A binder for this site faces a problem of mixed chemistry: it must cover nonpolar side chains on an irregular, loop-rich surface while accommodating the charges and backbone groups among them. The target is the probable galaptin lec-7 from Caenorhabditis, and the binder is a 73-residue helical miniprotein. All structures and effects on binding here are computed estimates, untested by experiment.

Target sequence: MYVIENPKVPSVYQIEENLKAGVEIEVNGAVLHGNDRDFAIELLSGTNIVLHVKFEFNGEHSIVLNSLINGEWGPQLRHSHFLKRHDPFHVRIYVHEGYYNITVNSDLLVEFDHRFPVVAVQGIGIKGSVDIESIVFKGYEFKTEWKKRHAIVNEAVCEAYDTVTNAPSVVQIEGTQHY

Starting binder: MSPFIEYFARDVKYAIRRVEELKAEGDDEIAKLIARIWAQAVQDFMANYSSDSNESFREFAEKYIQKFSEVAS

A model of the two together, with the target as the first chain:
Amino acid sequence: MYVIENPKVPSVYQIEENLKAGVEIEVNGAVLHGNDRDFAIELLSGTNIVLHVKFEFNGEHSIVLNSLINGEWGPQLRHSHFLKRHDPFHVRIYVHEGYYNITVNSDLLVEFDHRFPVVAVQGIGIKGSVDIESIVFKGYEFKTEWKKRHAIVNEAVCEAYDTVTNAPSVVQIEGTQHY
Amino acid sequence: MSPFIEYFARDVKYAIRRVEELKAEGDDEIAKLIARIWAQAVQDFMANYSSDSNESFREFAEKYIQKFSEVAS
Repeated sequence: MYVIENPKVPSVYQIEENLKAGVEIEVNGAVLHGNDRDFAIELLSGTNIVLHVKFEFNGEHSIVLNSLINGEWGPQLRHSHFLKRHDPFHVRIYVHEGYYNITVNSDLLVEFDHRFPVVAVQGIGIKGSVDIESIVFKGYEFKTEWKKRHAIVNEAVCEAYDTVTNAPSVVQIEGTQHY
Repeated sequence: MSPFIEYFARDVKYAIRRVEELKAEGDDEIAKLIARIWAQAVQDFMANYSSDSNESFREFAEKYIQKFSEVAS
């Protein structure tokens, strides 16, 4: 088990072991107040967003799932969510052989079919109007050795993510607008 | 060789099963889009691992690029 406590937002943390089926990522936090701002949890491979999980609060409360591969957004999936601002939340991303299984507060369960090699995932990014208490990684083969390591925020990696991903580009597809 | 190539091959094999399942279930348009993304991803990885020590990887990649392209057609 590997834990990142109170990460910066926005930030990117390197996933030290290649992602694979059987890994679970748990993100615990709370939605901030302020102007109508969304937040996103992202799995990254270089400049690709392998899994984009966006929580929207403008109009309908929606969770939006997509990918940004080689500069192109893929087909969007959209579901309703019931998160309230300031309330704590728990997001679980479980890696199955053919898809990610995303659970929100045990109330919402969605699947996102893999669109990019899971083994190529290198990082987890968090951005938007959110305060993160912890990110927990479970299910790695090197669990015992990894437990001896402390979470380390690499300032240079965080700057690179903030620079690359802070200019969202959305290709408008009828009825599928997202971040 | 690192475990990367082994896990990559597993990811590719599971992905083709998933897009074929989507197509069989009548989700043709989604299956085509996802298959196109995968075909490009495998092609890109093949280009990065096309050294002479990766001949079996090249054969694997070409096979699965074809499989994804057939779904995407």

In the starting model, the binder's first helix lays Phe4, Tyr7, Phe8 and Asp11 along the target's Pro117 to Val119 segment, while its Arg18 pairs with target Asp113. The second helix covers target Ile69, Pro75 and His114 to Pro117. Edits always refer to the binder, and each variant is built on the current lead, initially this design.

In the L22V/I34L variant, predicted recognition of the target is poorer. Leu22, in the first helix, only grazes target Asp113, whereas Ile34, in the second, rests against target Arg115. Both edits keep a hydrocarbon side chain but move its branch point, which may disturb packing. The variant has no reliable modeled placement, so the cause stays open.

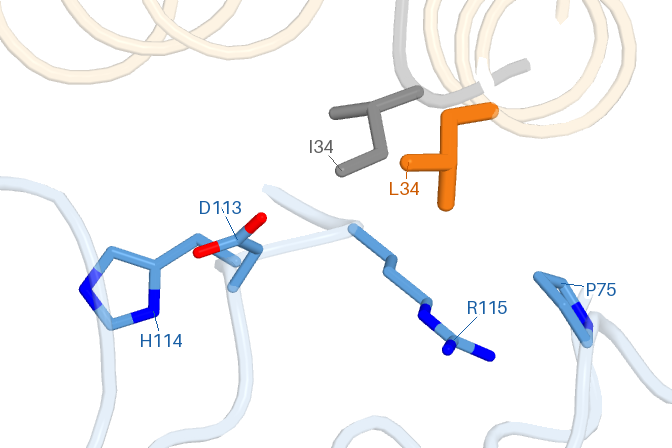
The I34L edit near target Pro75, Asp113 and Arg115, with the old side chain gray, the new one orange and target residues blue. Here and below, any dashes link polar atoms that lie close in one sampled model; the text goes by what most predictions agree on, which may be fewer bonds.

F8Y/R18I likely disfavors complex formation strongly. In the lead, binder Phe8 lies on target Pro117, and binder Arg18 touches target Gly98 and forms a salt bridge with Asp113. Tyrosine brings a hydroxyl to a nonpolar contact, and isoleucine cannot pair with a carboxylate. Either could explain why no dependable binding arrangement emerges.

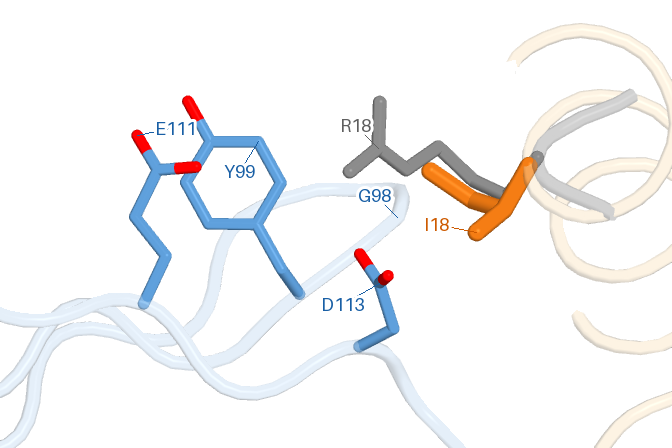
R18I, overlaid on the earlier design's pose, near target Gly98 and Asp113.

The complex with the binder bearing Q40F is likely much tighter than with the current lead. Gln40, in the second helix, scarcely reaches target Asn70, but Phe40 packs against both Ile69 and Asn70. The ring plausibly buries loop surface that the flexible amide left exposed. The binder also shifts, adding contacts that include its Ile34 with target Pro75, while its Asp11 loses a hydrogen bond to the target's Val119 backbone. This variant becomes the lead.

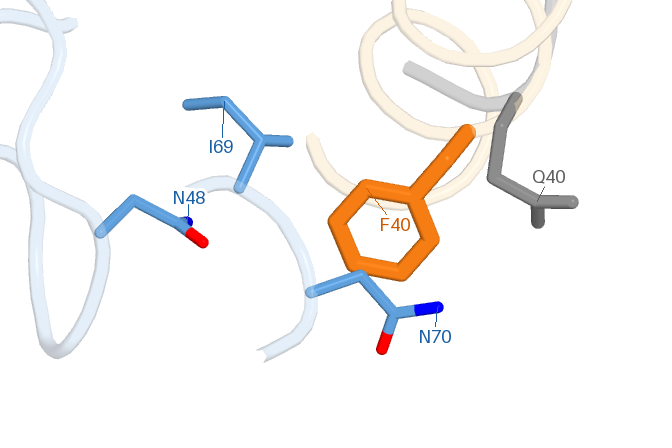
Q40F beside target Asn48, Ile69 and Asn70.

The Y7L/I37S variant is predicted to associate less readily than the lead. Binder Tyr7 spans target Lys20 and Val119, while the shorter leucine reaches only Val119. Binder Ser37 still touches target Ile69 and Arg115, though with less nonpolar surface than isoleucine offers. The binder shifts, and its Ile34 leaves Pro75. Reduced burial is a reasonable explanation, but the edits cannot be separated.

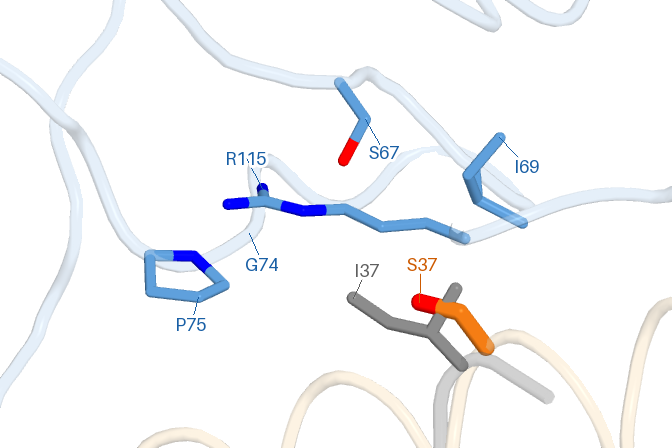
I37S with target Ile69, Pro75 and Arg115.

Following Y7L/W38F, the binder is expected to hold the target far less tightly. In the lead, binder Trp38 covers target His114 to Pro117 and hydrogen-bonds to the His114 backbone. Phenylalanine lacks that donor, and Leu7 again removes an aromatic ring. No trustworthy pose is available to show which change matters.

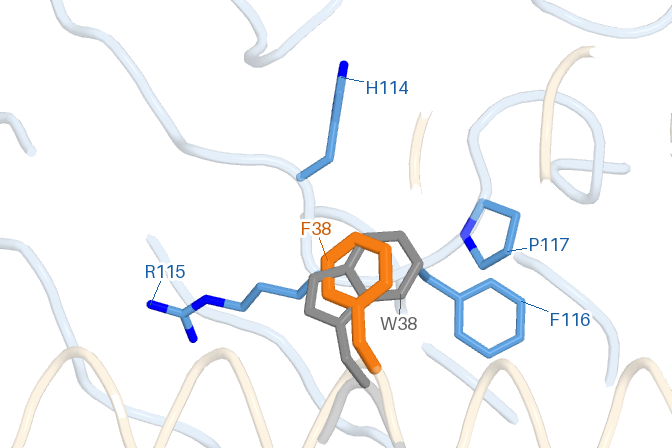
W38F, overlaid on the earlier design's pose, beside target His114 to Pro117.

In the L33Y/I37S variant, predicted recognition of the target is better. Binder Leu33 touches only target Pro75. Tyr33 extends along the loop, packing against Ile69, Glu72 to Pro75, and Arg115. It hydrogen-bonds to the Ser67 side chain and to the backbone of Ser67, Ile69, Glu72 and Gly74. Tyrosine suits such a loop because its ring covers surface while its polar groups engage the main chain.

Binder Ser37 now touches only target Ile69, and in the shifted pose binder Asp11 loses its hydrogen bond to target Val118. Since I37S also appeared in a losing variant, Tyr33 is the likelier source of the gain, though the small serine may give it room. Both edits are carried forward.

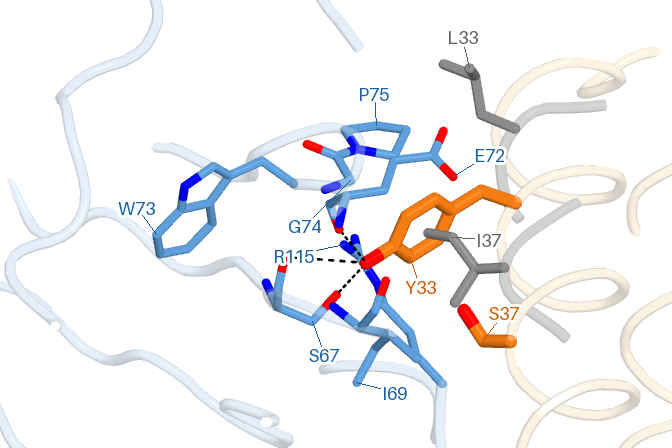
L33Y/I37S with target Ser67, Ile69, Glu72 to Pro75, and Arg115.

Y14V/W38F likely favors complex formation. At binder position 14, tyrosine and valine alike merely brush target Glu97. Phe38 gives up the hydrogen bond to target His114 but keeps the packing on Arg115, Phe116 and Pro117. Meanwhile, binder Tyr7 regains contact with target Val119, and binder Asp11 recovers its bond to the Val118 backbone. Smaller side chains may let the first helix settle closer. W38F fared differently alongside Y7L in an earlier lead, so its effect cannot be judged apart from its context. This variant takes over as lead.

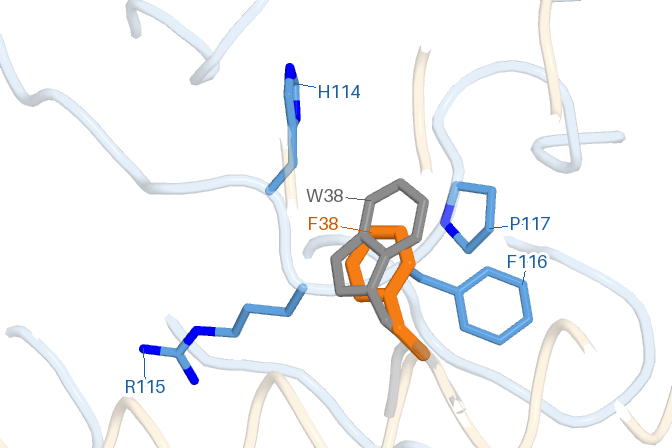
W38F against target His114, Arg115, Phe116 and Pro117.

The complex with the binder bearing S69E is likely about as tight as with the lead. This position lies in the binder's third helix, where neither serine nor glutamate makes lasting contact with the target. The lead is unchanged.

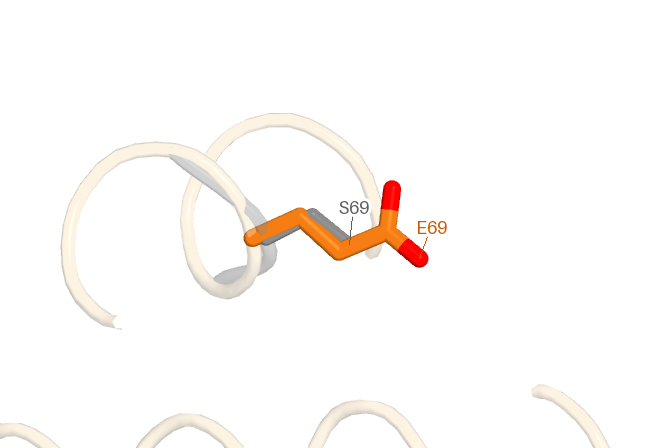
S69E, with no target residue close enough to be drawn.

The F8Y/R18L variant is predicted to associate far less readily. The lead's Phe8 covers target Pro117 and Val119, and its Arg18 pairs with Asp113. The variant binds in a different orientation, with Tyr8 on target Gly46 and Thr47 and Leu18 on Val119 and Ala120. As with F8Y/R18I, an added hydroxyl accompanies a lost salt bridge, so at least one original side chain probably helps position the binder.

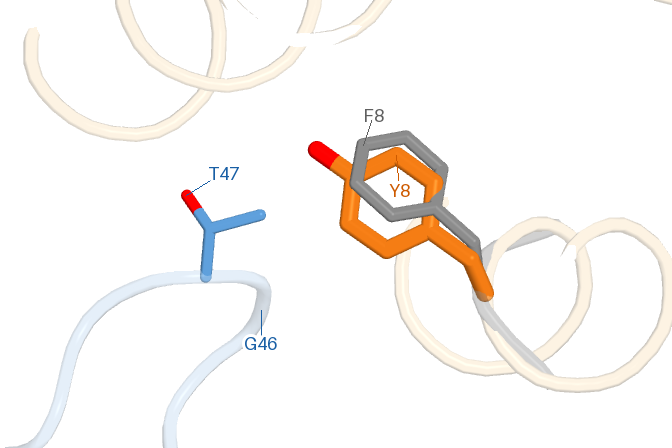
F8Y near target Gly46 and Thr47, with the old binder laid onto the new pose.

Following I30Q/K63E, the binder is expected to hold the target about as tightly as the lead does. In the second helix, Ile30 packs against target Pro75 and Arg115, whereas Gln30 hydrogen-bonds to Asp113 and Arg115. The exchange of nonpolar for polar contact appears roughly even. Binder position 63, in the third helix, has no persistent target contact with either charge. Neither edit is kept.

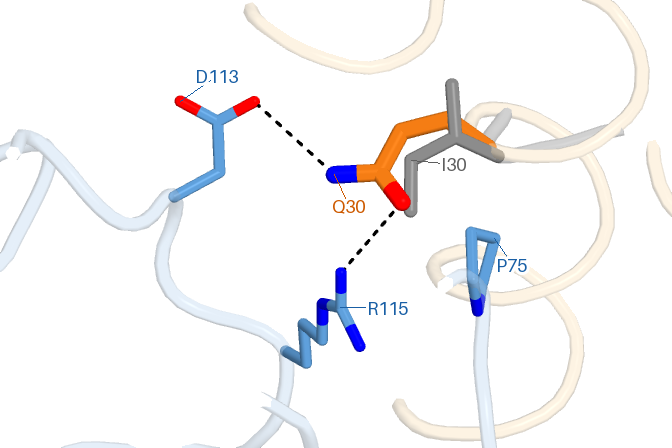
I30Q among target Pro75, Asp113 and Arg115.

In the D11E/F40P variant, predicted recognition is much poorer. Binder Asp11 hydrogen-bonds to the backbone of target Val118 and Val119, a geometry that the longer glutamate may miss. Proline removes the Phe40 ring from target Asn70 and Phe116 and can kink the helix. These explanations are tentative, because the variant finds no convincing placement.

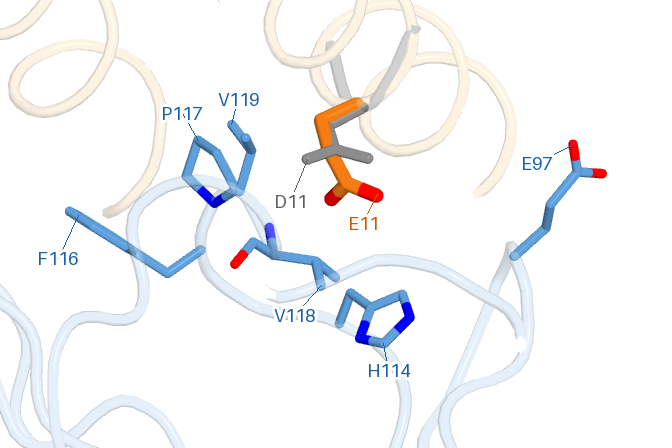
D11E, overlaid on the earlier design's pose, near target Pro117, Val118 and Val119.

D44L likely disfavors complex formation strongly. Binder Asp44, in the second helix, hydrogen-bonded to target Asn70 in the starting design but has no stable contact in the current lead. Leucine nevertheless leaves the binder without a well-defined pose. The contacts do not explain this result.

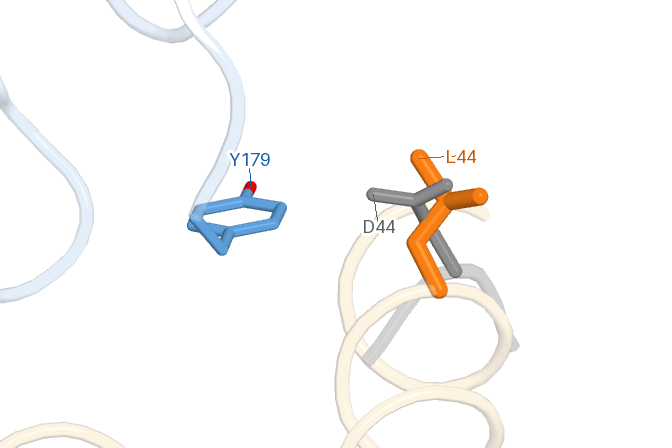
D44L, overlaid on the earlier design's pose, near target Tyr179.

The complex with the binder bearing R36K is likely little different in strength from the lead's. Arginine and lysine at this second-helix position both form a salt bridge with target Glu72, suggesting that either long, positive side chain serves. The lead retains Arg36.

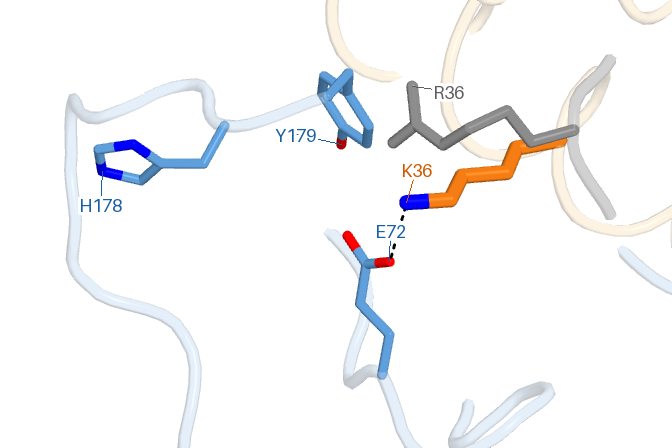
R36K with target Glu72, His178 and Tyr179.

The E29P/I30Q variant is predicted to associate about as readily as the lead. Binder Glu29 packs against target Pro75, which proline only skims, and Gln30 again trades packing for hydrogen bonds to target Asp113 and Arg115. Proline is often tolerated near the start of a helix, as it seems to be here. The lead stays as it is.

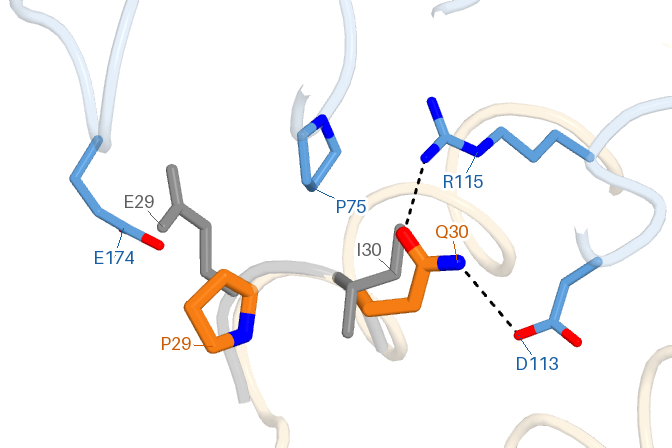
E29P/I30Q near target Pro75, Asp113 and Arg115.

Following L22F/E29R, the binder is expected to hold the target much less tightly. Binder Leu22 loses its marginal contact with target Asp113, and position 29 leaves target Pro75. The binder shifts, and its Arg18 no longer packs against Asp113. The bulkier ring or the reversed charge may displace this end of the binder, but neither is tested alone.

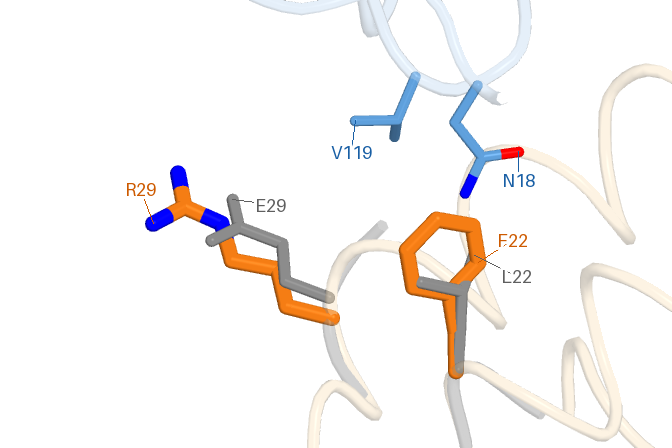
L22F/E29R with target Asn18 and Val119, the old binder laid onto the new pose.

The best design overall carries Y14V/L33Y/I37S/W38F/Q40F. It has a confidently modeled interface and is predicted to bind far better than the start.

Final binder: MSPFIEYFARDVKVAIRRVEELKAEGDDEIAKYIARSFAFAVQDFMANYSSDSNESFREFAEKYIQKFSEVAS

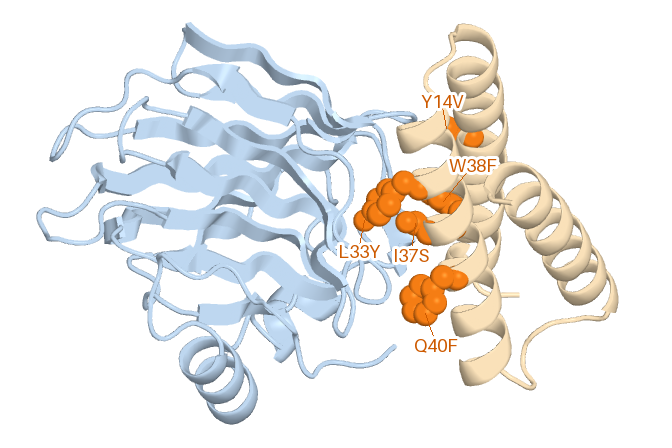
The whole final complex, with the target pale blue, the binder pale orange and the side chains that differ from the start as orange spheres.

For this target, the predictions favor aromatic coverage of its loops, supported by polar anchors. On the binder's second helix, the clearest preference is phenylalanine at 40, against target Asn70 and Phe116. Tyrosine at 33, paired with a small serine at 37, engages the target's Ser67 to Pro75 stretch, and phenylalanine at 38, introduced with valine at 14, covers target Arg115 to Pro117. Binder position 36 accepts either arginine or lysine opposite target Glu72, and position 30 accepts isoleucine or glutamine.

On the first helix, the predictions favor keeping Tyr7 and Phe8 over target Lys20, Pro117 and Val119, Asp11 at the target's Val118 and Val119 backbone, and Arg18 opposite target Asp113, although this evidence comes from paired edits. They argue against leucine at binder position 44, proline at 40 combined with glutamate at 11, and both edit pairs that replace Leu22. The third-helix edits, which make no steady target contact, bring no predicted gain.